The target is a leucine-rich repeat protein of the disease resistance R13L4/SHOC-2-like group, from the wild rice Oryza meyeriana var. granulata. Its site lies near the N-terminus of the sequence shown, covering an exposed strand, the flanking loops and the start of a helix.

Target sequence: MPSTSPPRENLQSLKLKGELGELPQWIGKLQNLVKLRLEYTKLENPDAAIKVLGALPSLAILHLLEDSFKSGEAGIRLNFRPEDKMFPSLRMLLVSYISELESVKFETGAMPKLELLQFDVSSACRAGFFSGLELLPSLKEFMLDSYSYKDDFMKDLQNQLDKNPNRPILKRY

Starting 71-residue minibinder: MRIKYYRLSDGSEIPDPGPDAEGDPDIVRIEQDDNELDITFASPVPLEIDDDGNLVIRDRDNPDNSLRVRL

Backbone model:
Amino acid sequence: MPSTSPPRENLQSLKLKGELGELPQWIGKLQNLVKLRLEYTKLENPDAAIKVLGALPSLAILHLLEDSFKSGEAGIRLNFRPEDKMFPSLRMLLVSYISELESVKFETGAMPKLELLQFDVSSACRAGFFSGLELLPSLKEFMLDSYSYKDDFMKDLQNQLDKNPNRPILKRY
Amino acid sequence: MRIKYYRLSDGSEIPDPGPDAEGDPDIVRIEQDDNELDITFASPVPLEIDDDGNLVIRDRDNPDNSLRVRL
Repeated sequence: MPSTSPPRENLQSLKLKGELGELPQWIGKLQNLVKLRLEYTKLENPDAAIKVLGALPSLAILHLLEDSFKSGEAGIRLNFRPEDKMFPSLRMLLVSYISELESVKFETGAMPKLELLQFDVSSACRAGFFSGLELLPSLKEFMLDSYSYKDDFMKDLQNQLDKNPNRPILKRY
Repeated sequence: MRIKYYRLSDGSEIPDPGPDAEGDPDIVRIEQDDNELDITFASPVPLEIDDDGNLVIRDRDNPDNSLRVRL
């Protein structure tokens, strides 16, 4: 007998590859979603998308891949703000090949369970590209690709990781 | 895991079009099983769920055309 329940609310893994512009509203209803992968989705408002995704109670793995966001006039800035329980279950974040990405910021209280942050080169990265890595209370590992980053970026990155009480390991691959 | 391909312009299910069709705005690839869903499309579309629980993908350039897939 086919189910007449609401659409796919038991979904645990979702991968979307293709231009959306906006997250579909039904994604915010996926209470059991554990893994989300976005590629070429060209989301126009990063803050709106982050707010929806950050409220997902079970999301543990988030992959933000190439062209997942669309650059407006001012480039792309990812800011994970201090809303209570934002990304409450997230354990792994991958940010990979997002052109025109200018910064990634973590404010106090965001991503309380994040253990692994993986970053592949997305644009020219200078000191201040990342901020708030010292505030991530569960961070154990930062994985960085083998691209030849500028010295000021590398020093700033390592300094933030050294200030994190967990002493997360910087790993190159 | 069940993979199906559809043509957006007429809603028909088609055989695997091969690697030459990558990026074709008329082709949608849907891979799923009981708890996973993987959707690939090149045309800029909203992804909607209708009242019956079907995935609805509309052609942005011709909104009267839509693909409707029971998940």

All structures and binding effects here are computational predictions, with no experimental measurement behind them.

At the start, the binder's third strand pairs with target residues S13 to K17. The binder segment just before it meets target R8, while the fourth strand lies against target P7, E19, L20 and W26. Every edit is to the binder, and each mutant is built on and compared with the best design so far, the current lead.

What does I39Y do in the third strand? It is predicted to be severely damaging. Binder I39 rests against target L16 and forms backbone hydrogen bonds with K15 and K17, whereas the mutant cannot be placed reliably on the target. Tyrosine may be too bulky for this spot in the strand pairing.

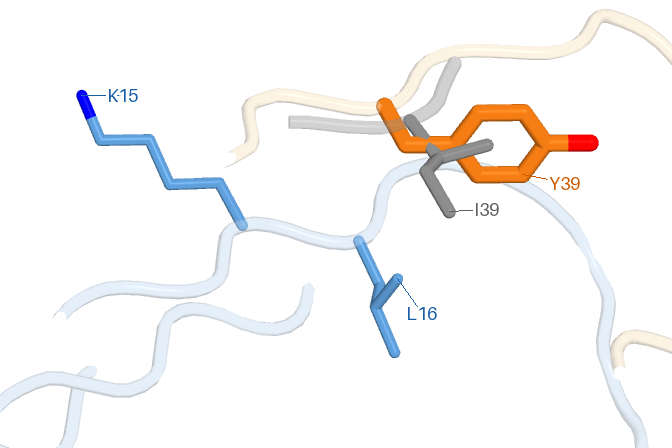
I39Y beside target K15 and L16, with the old side chain gray, the new one orange and target residues blue. These views use one predicted model apiece and draw its polar contacts as dashes; a bond that most other predictions lack is treated as absent in the text.

How does T40D, one position along, fare? Predicted binding is about the same, and the lead stands. Aspartate touches target K17 as threonine does, but the opposite charges form no salt bridge. Binder E48 and I49 pick up target P2 and S3, while binder L71 leaves target R8.

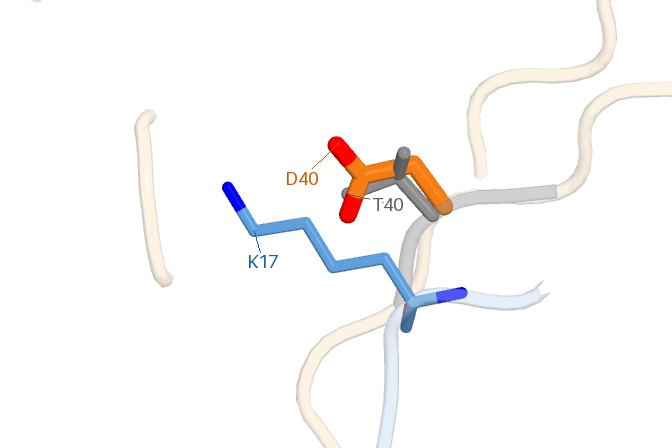
T40D with target K17.

What happens with D38N, also in the third strand? Predicted binding is stronger, and this mutant becomes the current lead. Both side chains lie against target K15, so the neutral amide keeps the contact. Binder R60 gains a hydrogen bond to the backbone of target L20, although the contacts do not show why removing the charge helps.

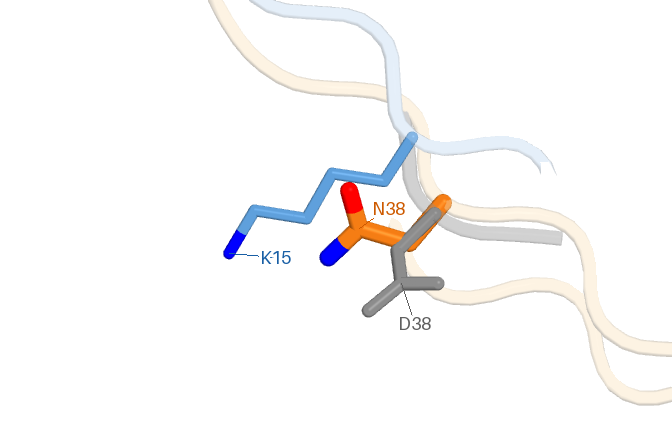
D38N with target K15.

What comes of combining N35D, N38D and A42L? The mutant underperforms badly in silico. Binder position 35 keeps its backbone bonds to target Q12 and S13, 38 still touches target K15, and 42 makes no lasting contact. However, the binder shifts, and its F41 loses side-chain contact with target K17, G18 and E19. Undoing the earlier gain at 38 may contribute, but no single edit can be blamed.

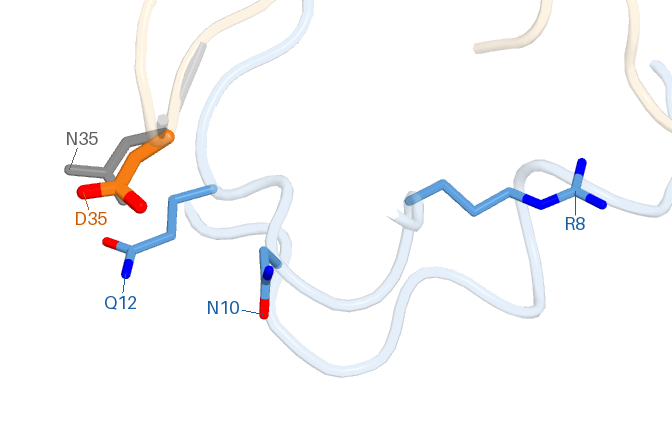
N35D with target R8, N10 and Q12.

What is the effect of L37A in the paired strand? Predicted binding is weaker. Leucine reaches target L11 and L14, but alanine reaches only L11, and binder D34 loses its bond to target R8. The backbone pairing survives, which suggests that hydrophobic coverage matters in its own right.

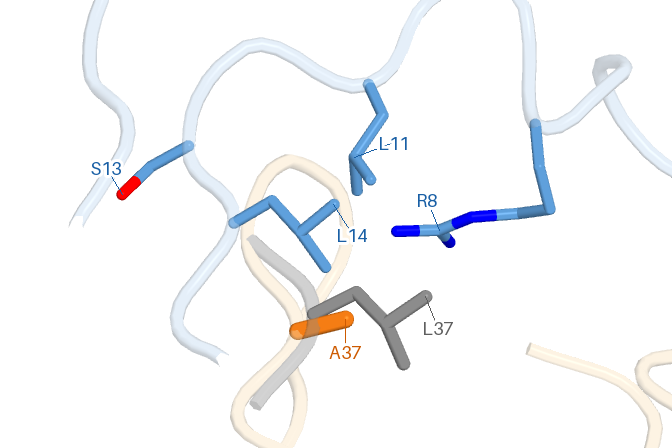
L37A with target R8, L11, S13 and L14.

Does G23T, in a binder loop, make a difference? It is predicted to be tolerated, without displacing the lead. Neither residue holds any contact with the target, and a new touch between binder L71 and target P7 brings no evident benefit.

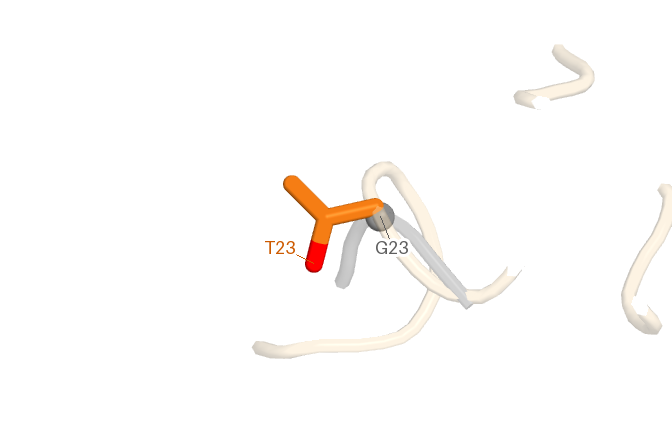
G23T, with no target residue near enough to draw.

How do Q32R and L47I perform together? The pair is predicted to be damaging. Arginine gives up the hydrogen bond that binder Q32 makes to target R8. In the fourth strand, isoleucine, which branches closer to the backbone, trades contact with target L16 for W26. Backbone bonds from binder D33 and D34 to target R8, and from binder V45 to target E19, also disappear. Either edit could be responsible.

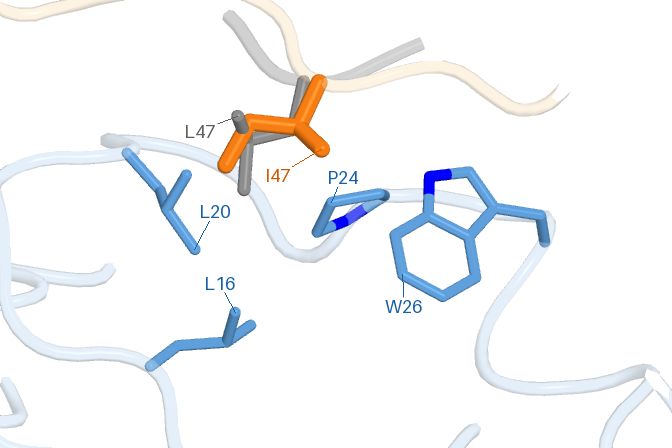
L47I with target L16, L20, P24 and W26.

What about G23T, Q32R and N35D? This mutant underperforms the current lead in silico. Binder position 32 again loses target R8, while 23 stays clear of the target and 35 keeps its contacts. Farther away, binder V45 and R60 lose their bonds to target E19 and L20. The cost cannot be assigned to one edit.

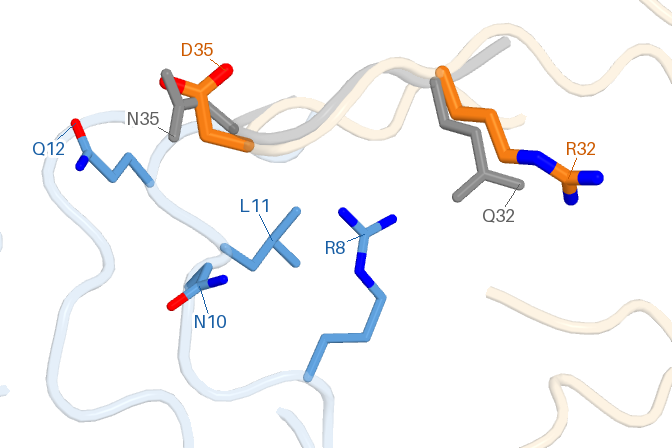
N35D and Q32R with target R8, N10, L11 and Q12.

What follows from N35D with T40S and S43A? Predicted binding is stronger, so all three edits are carried forward. Binder D35 preserves the backbone bonds to target Q12 and S13, the smaller S40 only grazes target K17, and position 43 remains marginal to target E19. Binder L71 gains target P7, but these modest changes do not readily explain the improvement.

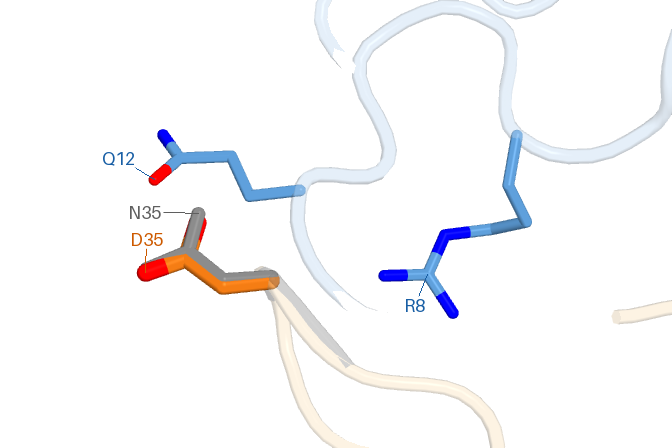
N35D with target R8 and Q12.

What does the charge reversal R60E do? It is predicted to be damaging. The binder's loop arginine donates a hydrogen bond to the backbone of target L20. Glutamate cannot do this and makes no lasting contact, perhaps also because nearby target E19 repels it.

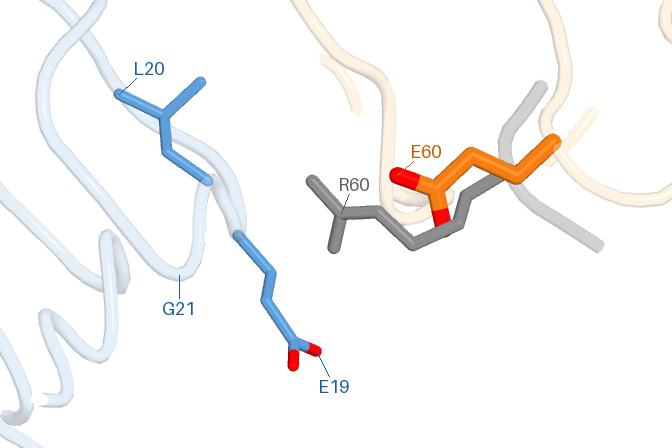
R60E with target E19, L20 and G21.

How does Q32R fare alongside P46T? The mutant outperforms the current lead in silico and replaces it. Binder R32 merely brushes target R8 where glutamine made a hydrogen bond, and position 46 has no lasting contact before or after. Replacing proline might suit the fourth strand, but neither edit is tested alone. Since Q32R also appears in two weaker mutants, its value is uncertain.

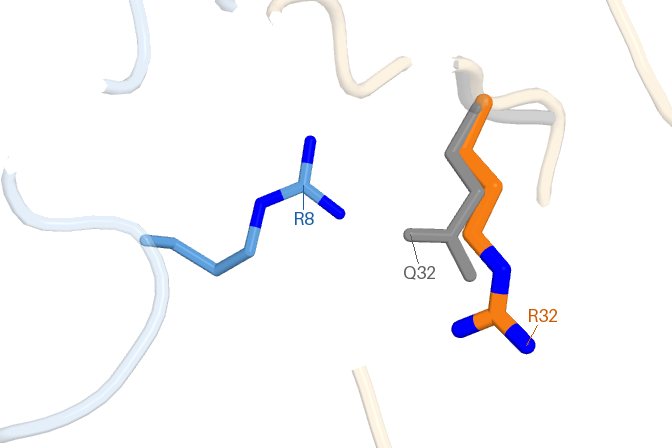
Q32R with target R8.

What happens with L71Q at the binder's C-terminus? Predicted binding is essentially unchanged, and leucine stays. Glutamine exchanges contact with target R8 for contact with P7, including a hydrogen bond to its backbone. A new polar bond at the edge of the site need not bring a net gain.

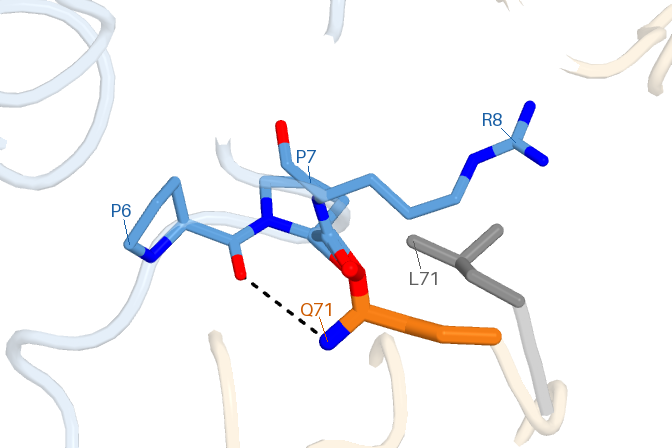
L71Q with target P6, P7 and R8.

How does L47F affect the fourth strand? Predicted binding is weaker. Phenylalanine keeps leucine's contacts with target L16, L20 and P24 and adds W26, which binder L55 now touches too. Yet position 47 loses its backbone hydrogen bond to W26, and binder D33 its bond to target R8. The rigid ring may push the backbone out of place.

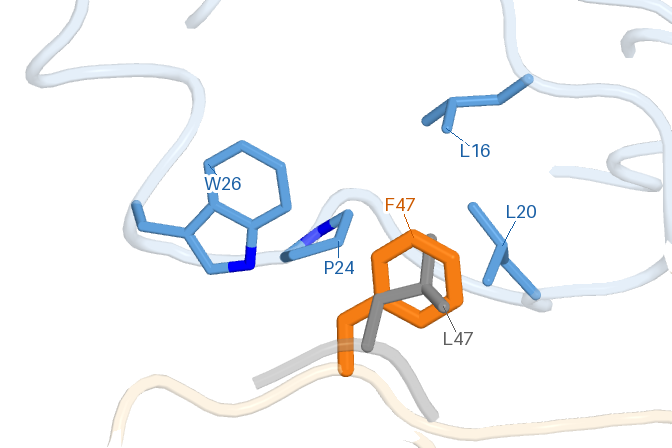
L47F with target L16, L20, P24 and W26.

What does the reversion D35N show? It is predicted to be neutral, and D35 is retained. The backbone bonds to target Q12 and S13 persist, though binder D33 and D34 release target R8. Charge at 35 therefore seems to matter little in this lead.

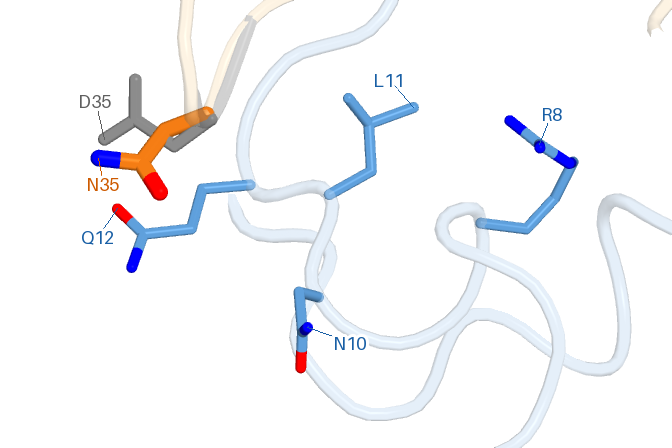
D35N with target R8, N10, L11 and Q12.

What is the result of D35K with L37M? The mutant performs about as well as the lead in silico and is not adopted. Lysine keeps the same backbone bonds, and methionine, unlike alanine, is long enough to cover both target L11 and L14. Binder D33 and D34 again lose target R8, and binder L47 loses target P24, at no apparent net cost.

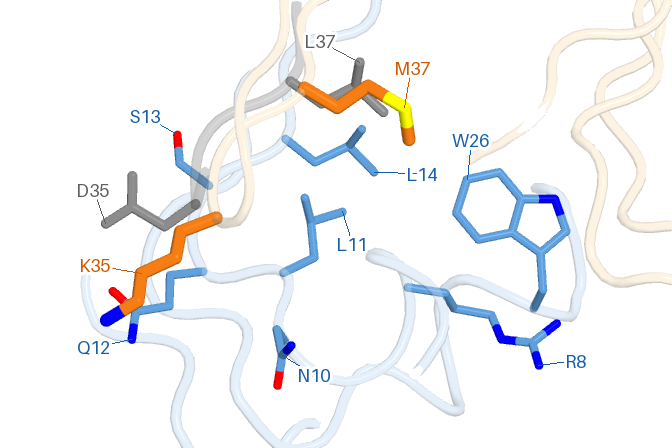
L37M and D35K with target R8, N10, L11, Q12, S13, L14 and W26.

How do P44H, L47Y and R60K act together? Predicted binding is much weaker. Histidine adds target L20 to the existing contact with E19. Tyrosine, like phenylalanine, touches target W26 but forfeits the backbone bond to it, and lysine fails to keep arginine's salt bridge with target E19. The binder's backbone bonds to target R8 also go. The losses at 47 and 60 plausibly add up, though the edits are not separated.

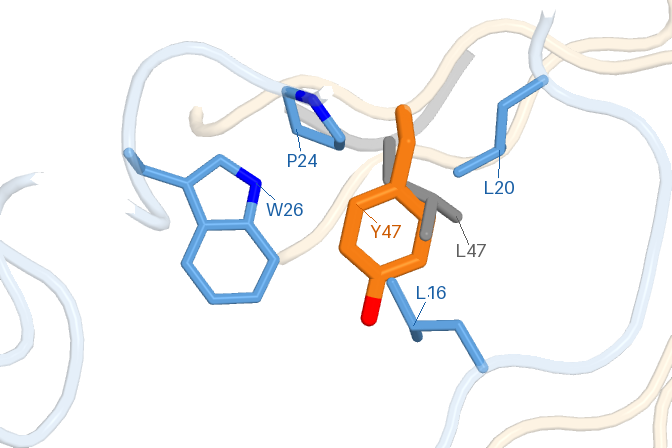
L47Y with target L16, L20, P24 and W26.

Does L71M change anything? It is predicted to be tolerated, leaving the lead in place. Methionine contacts target P7 instead of R8, and binder I49 now touches R8 as binder D33 and D34 let go. As with glutamine, this end of the binder appears permissive.

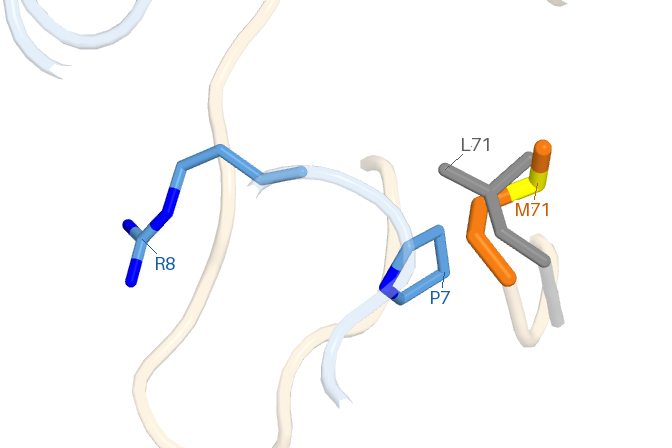
L71M with target P7 and R8.

What do P44M and L47M yield? Predicted binding stays level, so neither is kept. Binder M44 touches target E19 as proline does. M47 covers target L16, L20, P24 and W26 while preserving the backbone bond to W26, suggesting that a flexible chain fits more easily than a ring.

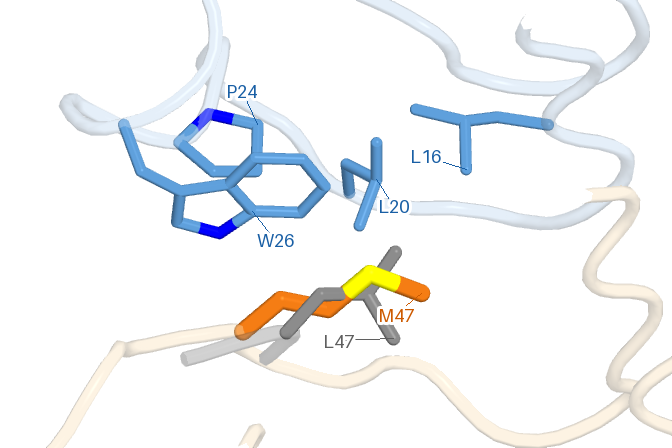
L47M with target L16, L20, P24 and W26.

The best design overall carries Q32R, N35D, D38N, T40S, S43A and P46T. Its interface is modelled with confidence, and its predicted binding is much stronger than that of the start.

Final sequence: MRIKYYRLSDGSEIPDPGPDAEGDPDIVRIERDDDELNISFAAPVTLEIDDDGNLVIRDRDNPDNSLRVRL

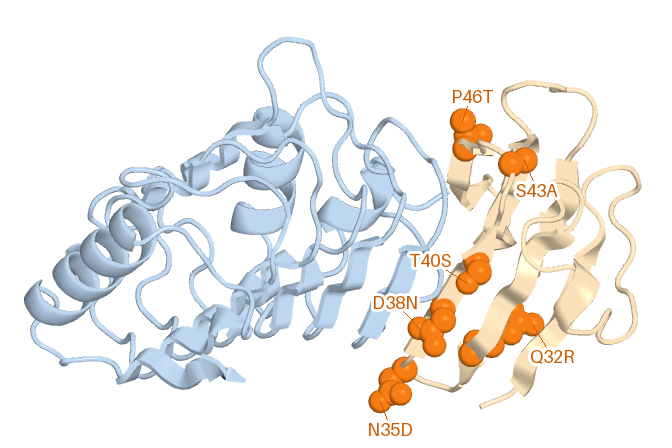
The final complex, with the target pale blue, the binder pale orange and side chains that differ from the start as orange spheres.

For this target, the predictions favor continuous backbone pairing from binder positions 35, 37, 39, 41 and 45 to the target stretch from Q12 to E19, supported by well-fitted hydrophobic side chains. They favor leucine or methionine at 37 over target L11 and L14, and isoleucine at 39 against target L16. Leucine or methionine suits 47, with its backbone bonded to target W26. Binder F41 and I49, never edited, cover target K17 to L20 and target P7 and W26, respectively. Among polar positions, asparagine is preferred to aspartate at 38, and arginine suits 60, near target E19 and L20. Positions 23, 35, 40 and 71 appear forgiving. The predictions argue against tyrosine at 39, alanine at 37, aromatic rings at 47 and a negative charge at 60.